# Shaping a minibinder for a guanylate kinase-like protein

A tyrosine stands out from a helix of the target, with leucines beside it and charged residues toward the edges of the site. The target is a guanylate kinase-like domain-containing protein from Tubulinosematidae, possibly shown here as a single domain. All structures and binding effects described below come from computation, not from experiment.

Target sequence: MLPKRIIISGASGSGKSTVINYLLEKYPEKFRLSVSHTTRKKREKETDHKEYHFISKEEFLRKIENNEMFEYQIFNNEYYGTSFAELNSCDKTTLFDLGKVGVEIARQNCISGIYISILCSHDLLLSNLIHRIGKENLNDKTLNDIYGRLEEYKRDESFFTGDLFDYKVFNISIDQLRKDVCNILNLELK

Starting binder, 65 residues: MKAEELKKMTPEEFEKFIKEVSETGKISPAYVYIVLLKRGNEEHAKIFKKKYSPELVKKYEDILN

Here is the predicted structure of the unmutated complex.
Amino acid sequence: MLPKRIIISGASGSGKSTVINYLLEKYPEKFRLSVSHTTRKKREKETDHKEYHFISKEEFLRKIENNEMFEYQIFNNEYYGTSFAELNSCDKTTLFDLGKVGVEIARQNCISGIYISILCSHDLLLSNLIHRIGKENLNDKTLNDIYGRLEEYKRDESFFTGDLFDYKVFNISIDQLRKDVCNILNLELK
Amino acid sequence: MKAEELKKMTPEEFEKFIKEVSETGKISPAYVYIVLLKRGNEEHAKIFKKKYSPELVKKYEDILN
Repeated sequence: MLPKRIIISGASGSGKSTVINYLLEKYPEKFRLSVSHTTRKKREKETDHKEYHFISKEEFLRKIENNEMFEYQIFNNEYYGTSFAELNSCDKTTLFDLGKVGVEIARQNCISGIYISILCSHDLLLSNLIHRIGKENLNDKTLNDIYGRLEEYKRDESFFTGDLFDYKVFNISIDQLRKDVCNILNLELK
Repeated sequence: MKAEELKKMTPEEFEKFIKEVSETGKISPAYVYIVLLKRGNEEHAKIFKKKYSPELVKKYEDILN
């Protein structure tokens, strides 16, 4: 009953990683996470081929020239993208964490799957961003970064609530979010 | 709006600003209040508390907990 692909989107801090991690942890036999490519440097606690395929900018540009990238975008002078190879694997349902541009491209190319938008209130988004940064790390710079992310969400609100998604799920609480996603996918809440 | 811009307002400018925020929602009032608490702007915080209910103010304070 599960489709080949589930596309999950939402603002950073909306709760989409919570949904993805829950599905991977509780249903590892059913789901895998698509591994995107990036040109940013791997962080100390990250593992190559797990969070991302970490490659050089030269190699990323070569993949673009060779039509290997299904979607890509530039963020903070680094490339991020999903390869066509990730669209066509395998015996598990593949979860995709896609931003606005990636979802638009997926729909333009008629990529089949369940498209889910994770929505949250501006207050919850703010709370999540603060907890991610850490209260001890709040200063003018990090508060301005948070403001920028809130403005991005406001700017993109019509996209996240729009008709490119099969389901729009409000993140009221972690427990309700998990329950709602499980109901969409016909899974028992574990 | 940048955190430092909120701090530079006079009390009169801030009162006009927070009235506009309450009417339009152009910026998150939770964000505004958290900036005031983190930077310790007591006069602007008093103005904010006159505009917003104690229950809502406590909710915003709890974000930092």

That tyrosine is the target's Y147. In the starting model, the binder's helix 3 lays Y31, I34 and V35 across a hydrophobic patch formed by the target's L126, I130, L143, Y147 and L150. The binder's N-terminus meets the target's D140 and N144, while its C-terminal helix 5 runs past S127 toward K135.

Mutations always refer to the binder. Each trial is made on the current lead, the best design up to that point, and compared with it.

## Helix 3 and its surroundings

What happens when K26Y, Y31I and R39M are made together? The predicted effect is strongly negative. In the starting design, loop residue K26 hydrogen-bonds through its backbone to the target's K154, Y31 rests on L143, Y147 and L150, and R39 forms a salt bridge with D140. Isoleucine offers less surface than the ring, and methionine cannot form a salt bridge. The variant cannot be placed reliably on the target, so its new contacts are unknown, and no single mutation can be blamed.

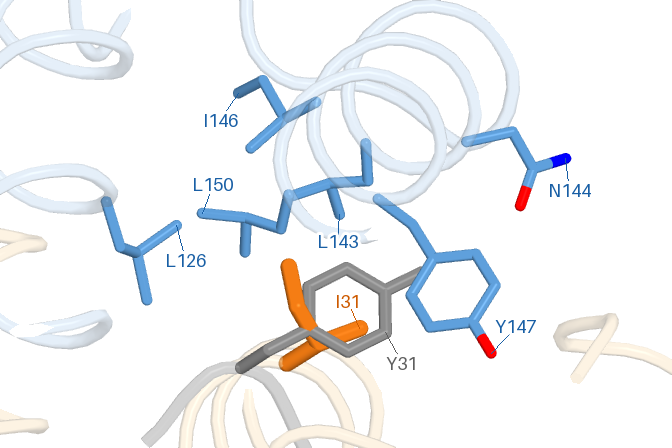
Y31I near the target's L143, Y147 and L150, with the old side chain in gray, the new one in orange and target residues in blue. Here and below, any dashes link polar atoms that lie close in one sampled model; the discussion ignores those that don't recur across predictions.

How does the combination I27Y, A30F and Y31I fare? It underperforms badly in silico, again without a dependable binding mode. Loop residue I27 originally leans on the target's Y147, and A30 in helix 3 just grazes D123 and L126. The added rings may crowd the interface, though the Y31I shared with the previous trial is also a suspect.

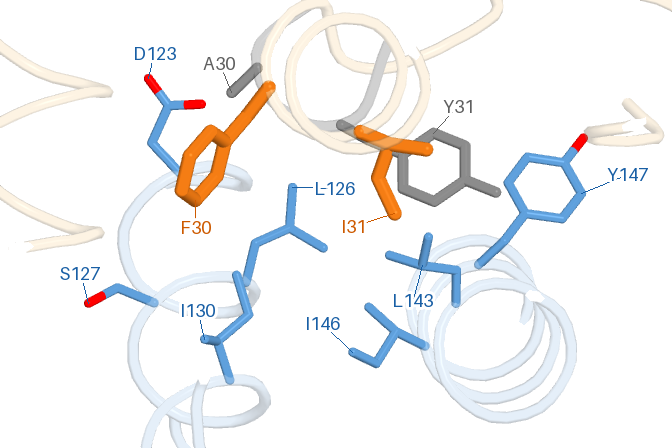
Y31I and A30F near the target's D123, L126, L143 and Y147.

What about E4F, R39K and I63V? This set is expected to hurt severely. E4 in helix 1 hydrogen-bonds to the target's N144, R39 pairs with D140, and I63 in helix 5 touches S127. Lysine keeps the positive charge but has less reach than arginine, valine is shorter than isoleucine, and phenylalanine cannot replace the hydrogen bond. With no trustworthy model of the complex, these costs cannot be separated.

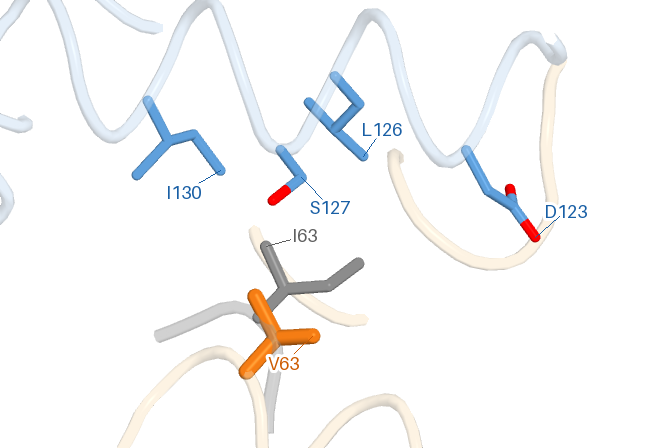
I63V near the target's L126, S127 and I130, with the variant overlaid on the earlier design's pose.

What does Y31W do alone? It is predicted to stabilize the complex and becomes the current lead. Tryptophan keeps the tyrosine's contacts with the target's L143, Y147 and L150, extends to L126, and hydrogen-bonds to the backbone of L143. The binder's M1 also settles against Y147. The double ring probably suits the patch because it spans more hydrophobic surface while offering an NH to a backbone carbonyl.

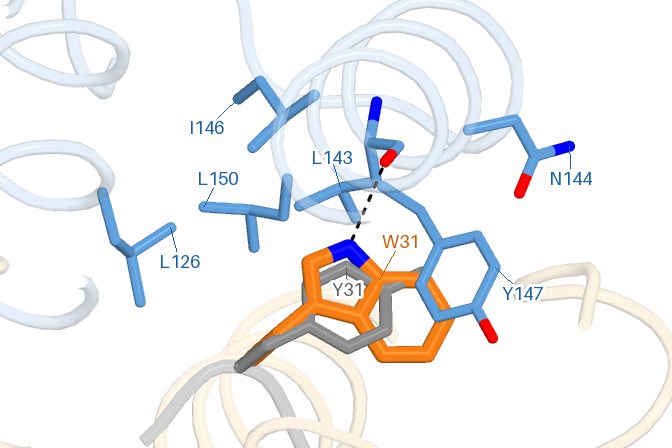
Y31W among the target's L126, L143, Y147 and L150.

## The N-terminal edge

How do K2M, E4K and K7Y change the outlook? The variant is predicted to bind more tightly, and all three mutations are carried forward. M2 lies against the target's N144, as K2 did. E4 hydrogen-bonded to N144 but sat close to the like-charged D140, whereas K4 makes no lasting contact. Y7 replaces K7's salt bridge to D140 with a hydrogen bond and packing, while the binder's A3 loses its contact there. Relief of charge repulsion is a plausible contributor, although no mutation is tested alone.

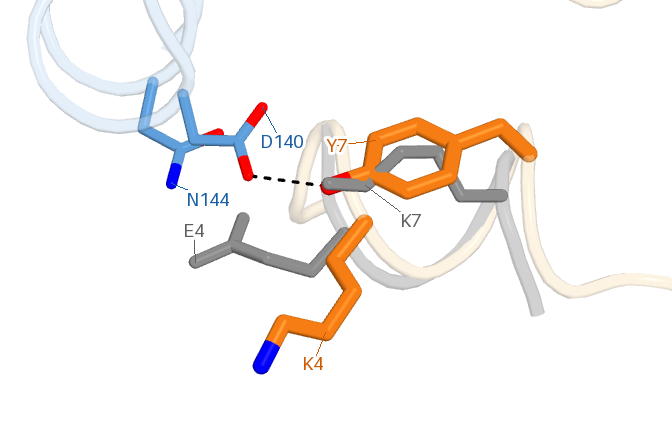
E4K and K7Y beside the target's D140 and N144.

Where do M1L, I27F and K59M leave the design? They are predicted to destabilize the complex, so the current lead stays. L1 and F27 both touch the target's Y147, like the residues they replace, and the binder's G25 gains a backbone hydrogen bond to K154. In helix 5, however, K59 packed against D123 and formed a salt bridge with it, while M59 only brushes it. Losing that charge pair is the most visible candidate for the decline.

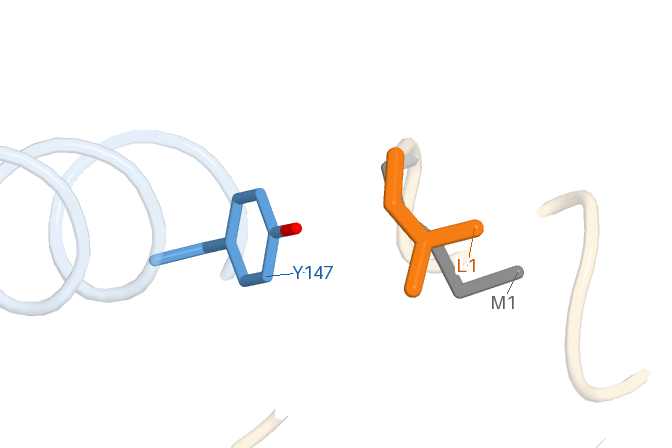
M1L next to the target's Y147.

## The central patch and helix 5

What follows from W31L? Binding is predicted to be far weaker, and no convincing pose emerges. Leucine is hydrophobic, but it lacks both the breadth that lets W31 reach from the target's L126 to Y147 and the donor for the hydrogen bond to L143's backbone. Since this is a single mutation, it suggests that hydrophobicity alone is not enough here.

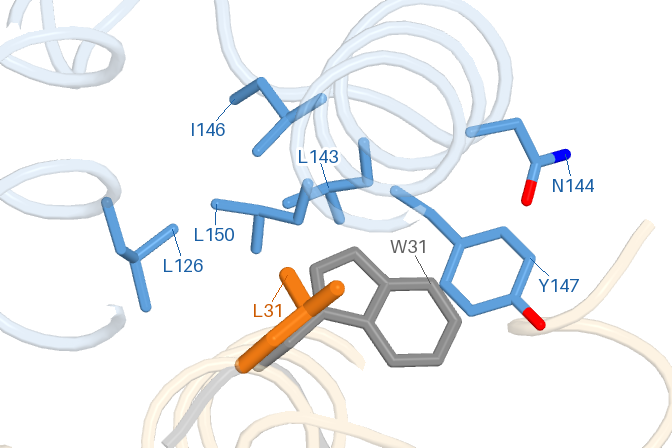
W31L among the target's L126, L143, Y147 and L150.

And Y60D, in helix 5? Its predicted effect is sharply negative, leaving the binder's placement uncertain. Y60 makes only glancing contact with the target's D123, so lost contacts hardly explain the result. Aspartate may be repelled by D123, or the large ring may be needed to support the binder's own fold.

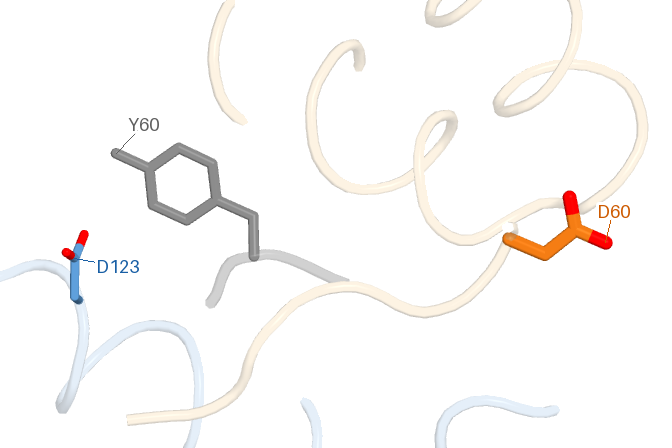
Y60D near the target's D123, with the variant overlaid on the earlier design's pose.

How do K26R, W31F and Y60H perform together? They underperform by a wide margin in silico and yield no reliable complex. K26 reaches the target's K154 through its backbone, which arginine could in principle do too. F31 remains aromatic but is smaller than tryptophan and cannot donate a side-chain hydrogen bond to L143, while H60 puts a smaller ring near D123. Any of the three could contribute.

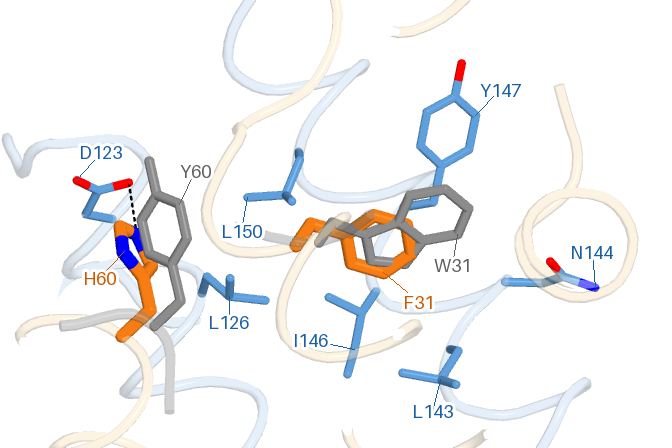
W31F and Y60H near the target's D123, L126, L143 and Y147.

## The loop before helix 3 and the C-terminus

What comes of M2K, I27F and S28F? The variant outperforms the current lead in silico and replaces it. The restored K2 still lies against the target's N144. F27 only skims Y147 and K154, whereas I27 rested on Y147, and G25 gains a backbone hydrogen bond to K154.

The largest change is at loop position 28. Serine scarcely reached the target's L126 and L150, but phenylalanine nestles among H122, Y147, L150, E151 and K154. Even charged side chains have hydrocarbon stems that can shelter a ring. S28F is thus the likeliest contributor, especially as I27F also appears in an earlier setback, but it is not isolated.

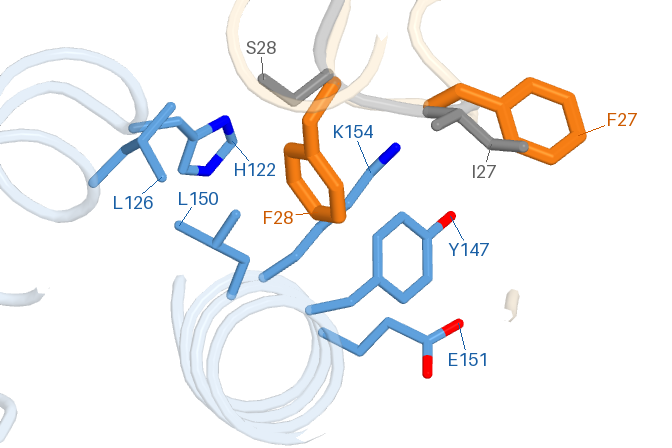
S28F and I27F near the target's H122, Y147, L150, E151 and K154.

What is the effect of F27I, I63L and L64V? They are expected to hurt considerably. I27 regains contact with the target's Y147, and L63 touches L126 as well as S127. V64 loses L64's backbone hydrogen bond to K135, although the binder's N65 gains one and K59 moves against D123. Meanwhile F28 loses Y147 and E151, and W31 loses L126. Small changes at the edges may therefore unseat the central rings.

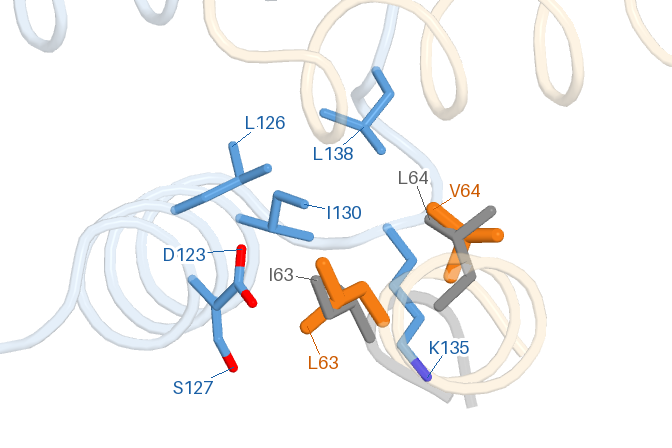
I63L and L64V near the target's L126, S127, K135 and L138.

How does the binder respond to F28P, W31Y and K38A? It is predicted to bind more weakly. P28 merely grazes the target's L150, vacating the niche that phenylalanine filled. Y31 keeps tryptophan's contacts, including the hydrogen bond to L143's backbone, and adds I146. A38 in helix 3 still touches L138 but loses K38's hydrogen bond to the backbone of K135.

Elsewhere, the binder's G25 releases K154 and I34 leaves L126, despite new packing by A3, F27 and R39. Because tyrosine holds its place, the contacts point more toward positions 28 and 38 than toward 31.

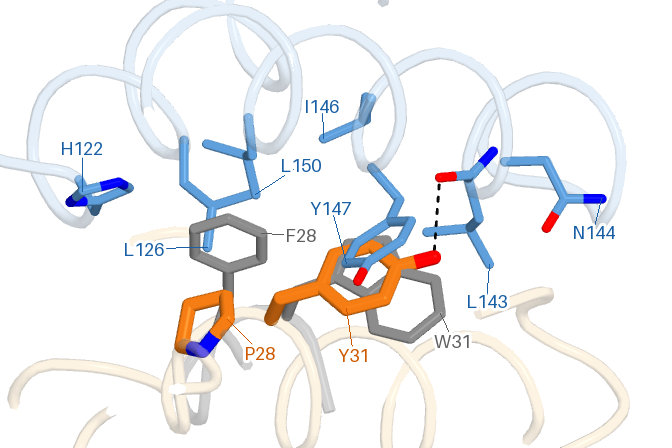
W31Y and F28P near the target's H122, L143, Y147 and L150.

What about G25K, L64M and N65S? The predicted effect is heavily negative, with no well-defined binding mode. G25 and L64 hydrogen-bond through their backbones to the target's K154 and K135, respectively, and N65 lightly touches K135. Glycine can adopt loop shapes that lysine resists, so altered backbone geometry is one possibility, but the contacts do not settle the cause.

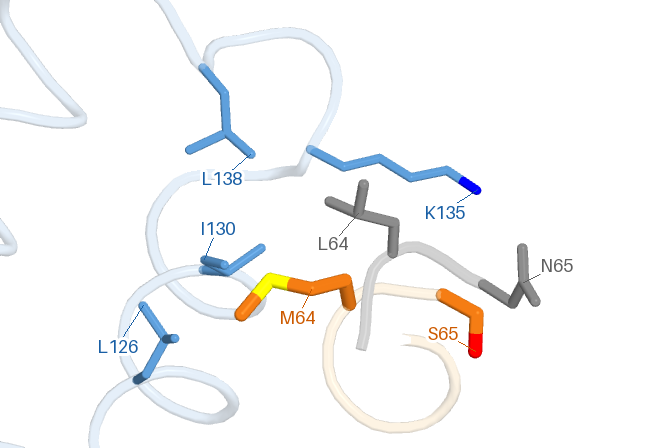
L64M and N65S near the target's K135 and L138, with the variant overlaid on the earlier design's pose.

## Around the two aspartates

What do R39Q, L56E and Y60W bring? They are expected to help, and the variant becomes the current lead. Q39 gives up the salt bridge and only brushes the target's D140, so that charge pair seems dispensable in this setting. Position 56 in helix 5 stays clear of the target before and after. W60 hydrogen-bonds to D123, which tyrosine hardly reached, pairing a ring NH with an acidic group.

The binder's I63 also gains I130, N65 hydrogen-bonds to K135 through its backbone, and K38 trades its bond to K135 for packing against L143. Y60W offers the clearest explanation, but the gain belongs to the set.

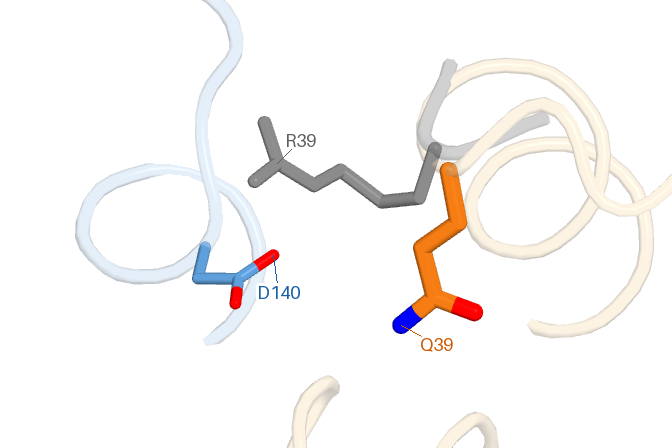
R39Q beside the target's D140.

How do K26L, F28W and A30R turn out? They are predicted to destabilize the complex greatly. Position 26 is marginal either way, with leucine just touching the target's K154. R30 gains a salt bridge with D123 and packs against D123 and L126. W28 keeps H122 and L150 and hydrogen-bonds to E151, but no longer lies against Y147 or K154, and W31 loses L126. The bulkier residues may displace the central rings at a cost the new polar bonds cannot repay.

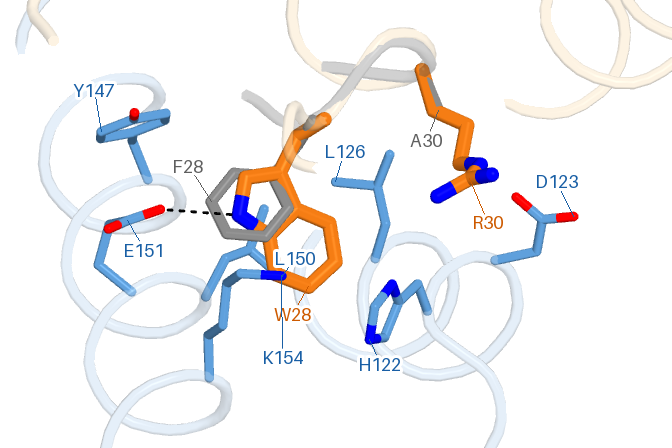
F28W and A30R near the target's H122, D123, L126, Y147 and E151.

## The whole interface

The best design overall is the lead that acquires R39Q, L56E and Y60W. It also carries E4K, K7Y, I27F, S28F and Y31W. It far outperforms the starting binder in silico, and its interface is predicted with confidence.

Final sequence: MKAKELYKMTPEEFEKFIKEVSETGKFFPAWVYIVLLKQGNEEHAKIFKKKYSPEEVKKWEDILN

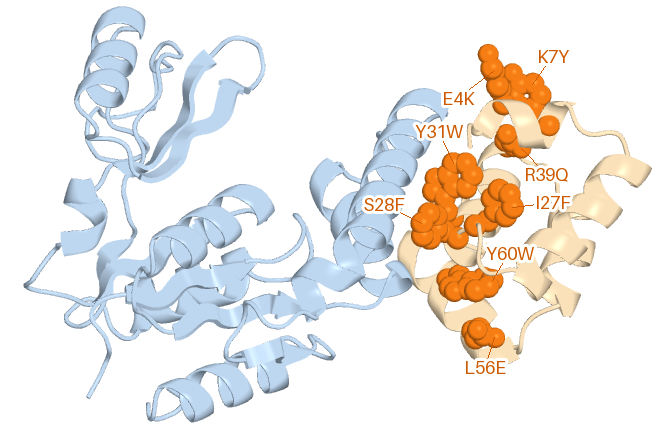
The final complex, with the target in pale blue, the binder in pale orange and side chains that differ from the start as orange spheres.

The predictions favor two aromatic anchors. Binder position 31 does best with tryptophan, covering the target's L126, L143, Y147 and L150 and hydrogen-bonding to L143's backbone. Position 28 appears to suit phenylalanine, set among H122, Y147, L150, E151 and K154. The binder's aliphatic I34, V35 and I63 extend the packing around L126, I130 and L143.

At the rim, the favored design has a large hydrogen-bond donor at position 60 facing the target's D123, and no acid at position 4 near D140. Its backbone supplies further hydrogen bonds: A3 to N144, G25 to K154, and L64 and N65 to K135.

The predictions argue against aliphatic residues at position 31 and aspartate at 60. Less directly, they discourage proline or tryptophan at 28, removing the charge at 59, and changes at the edges that pull the two anchors off Y147 and L126, even when those changes add contacts of their own.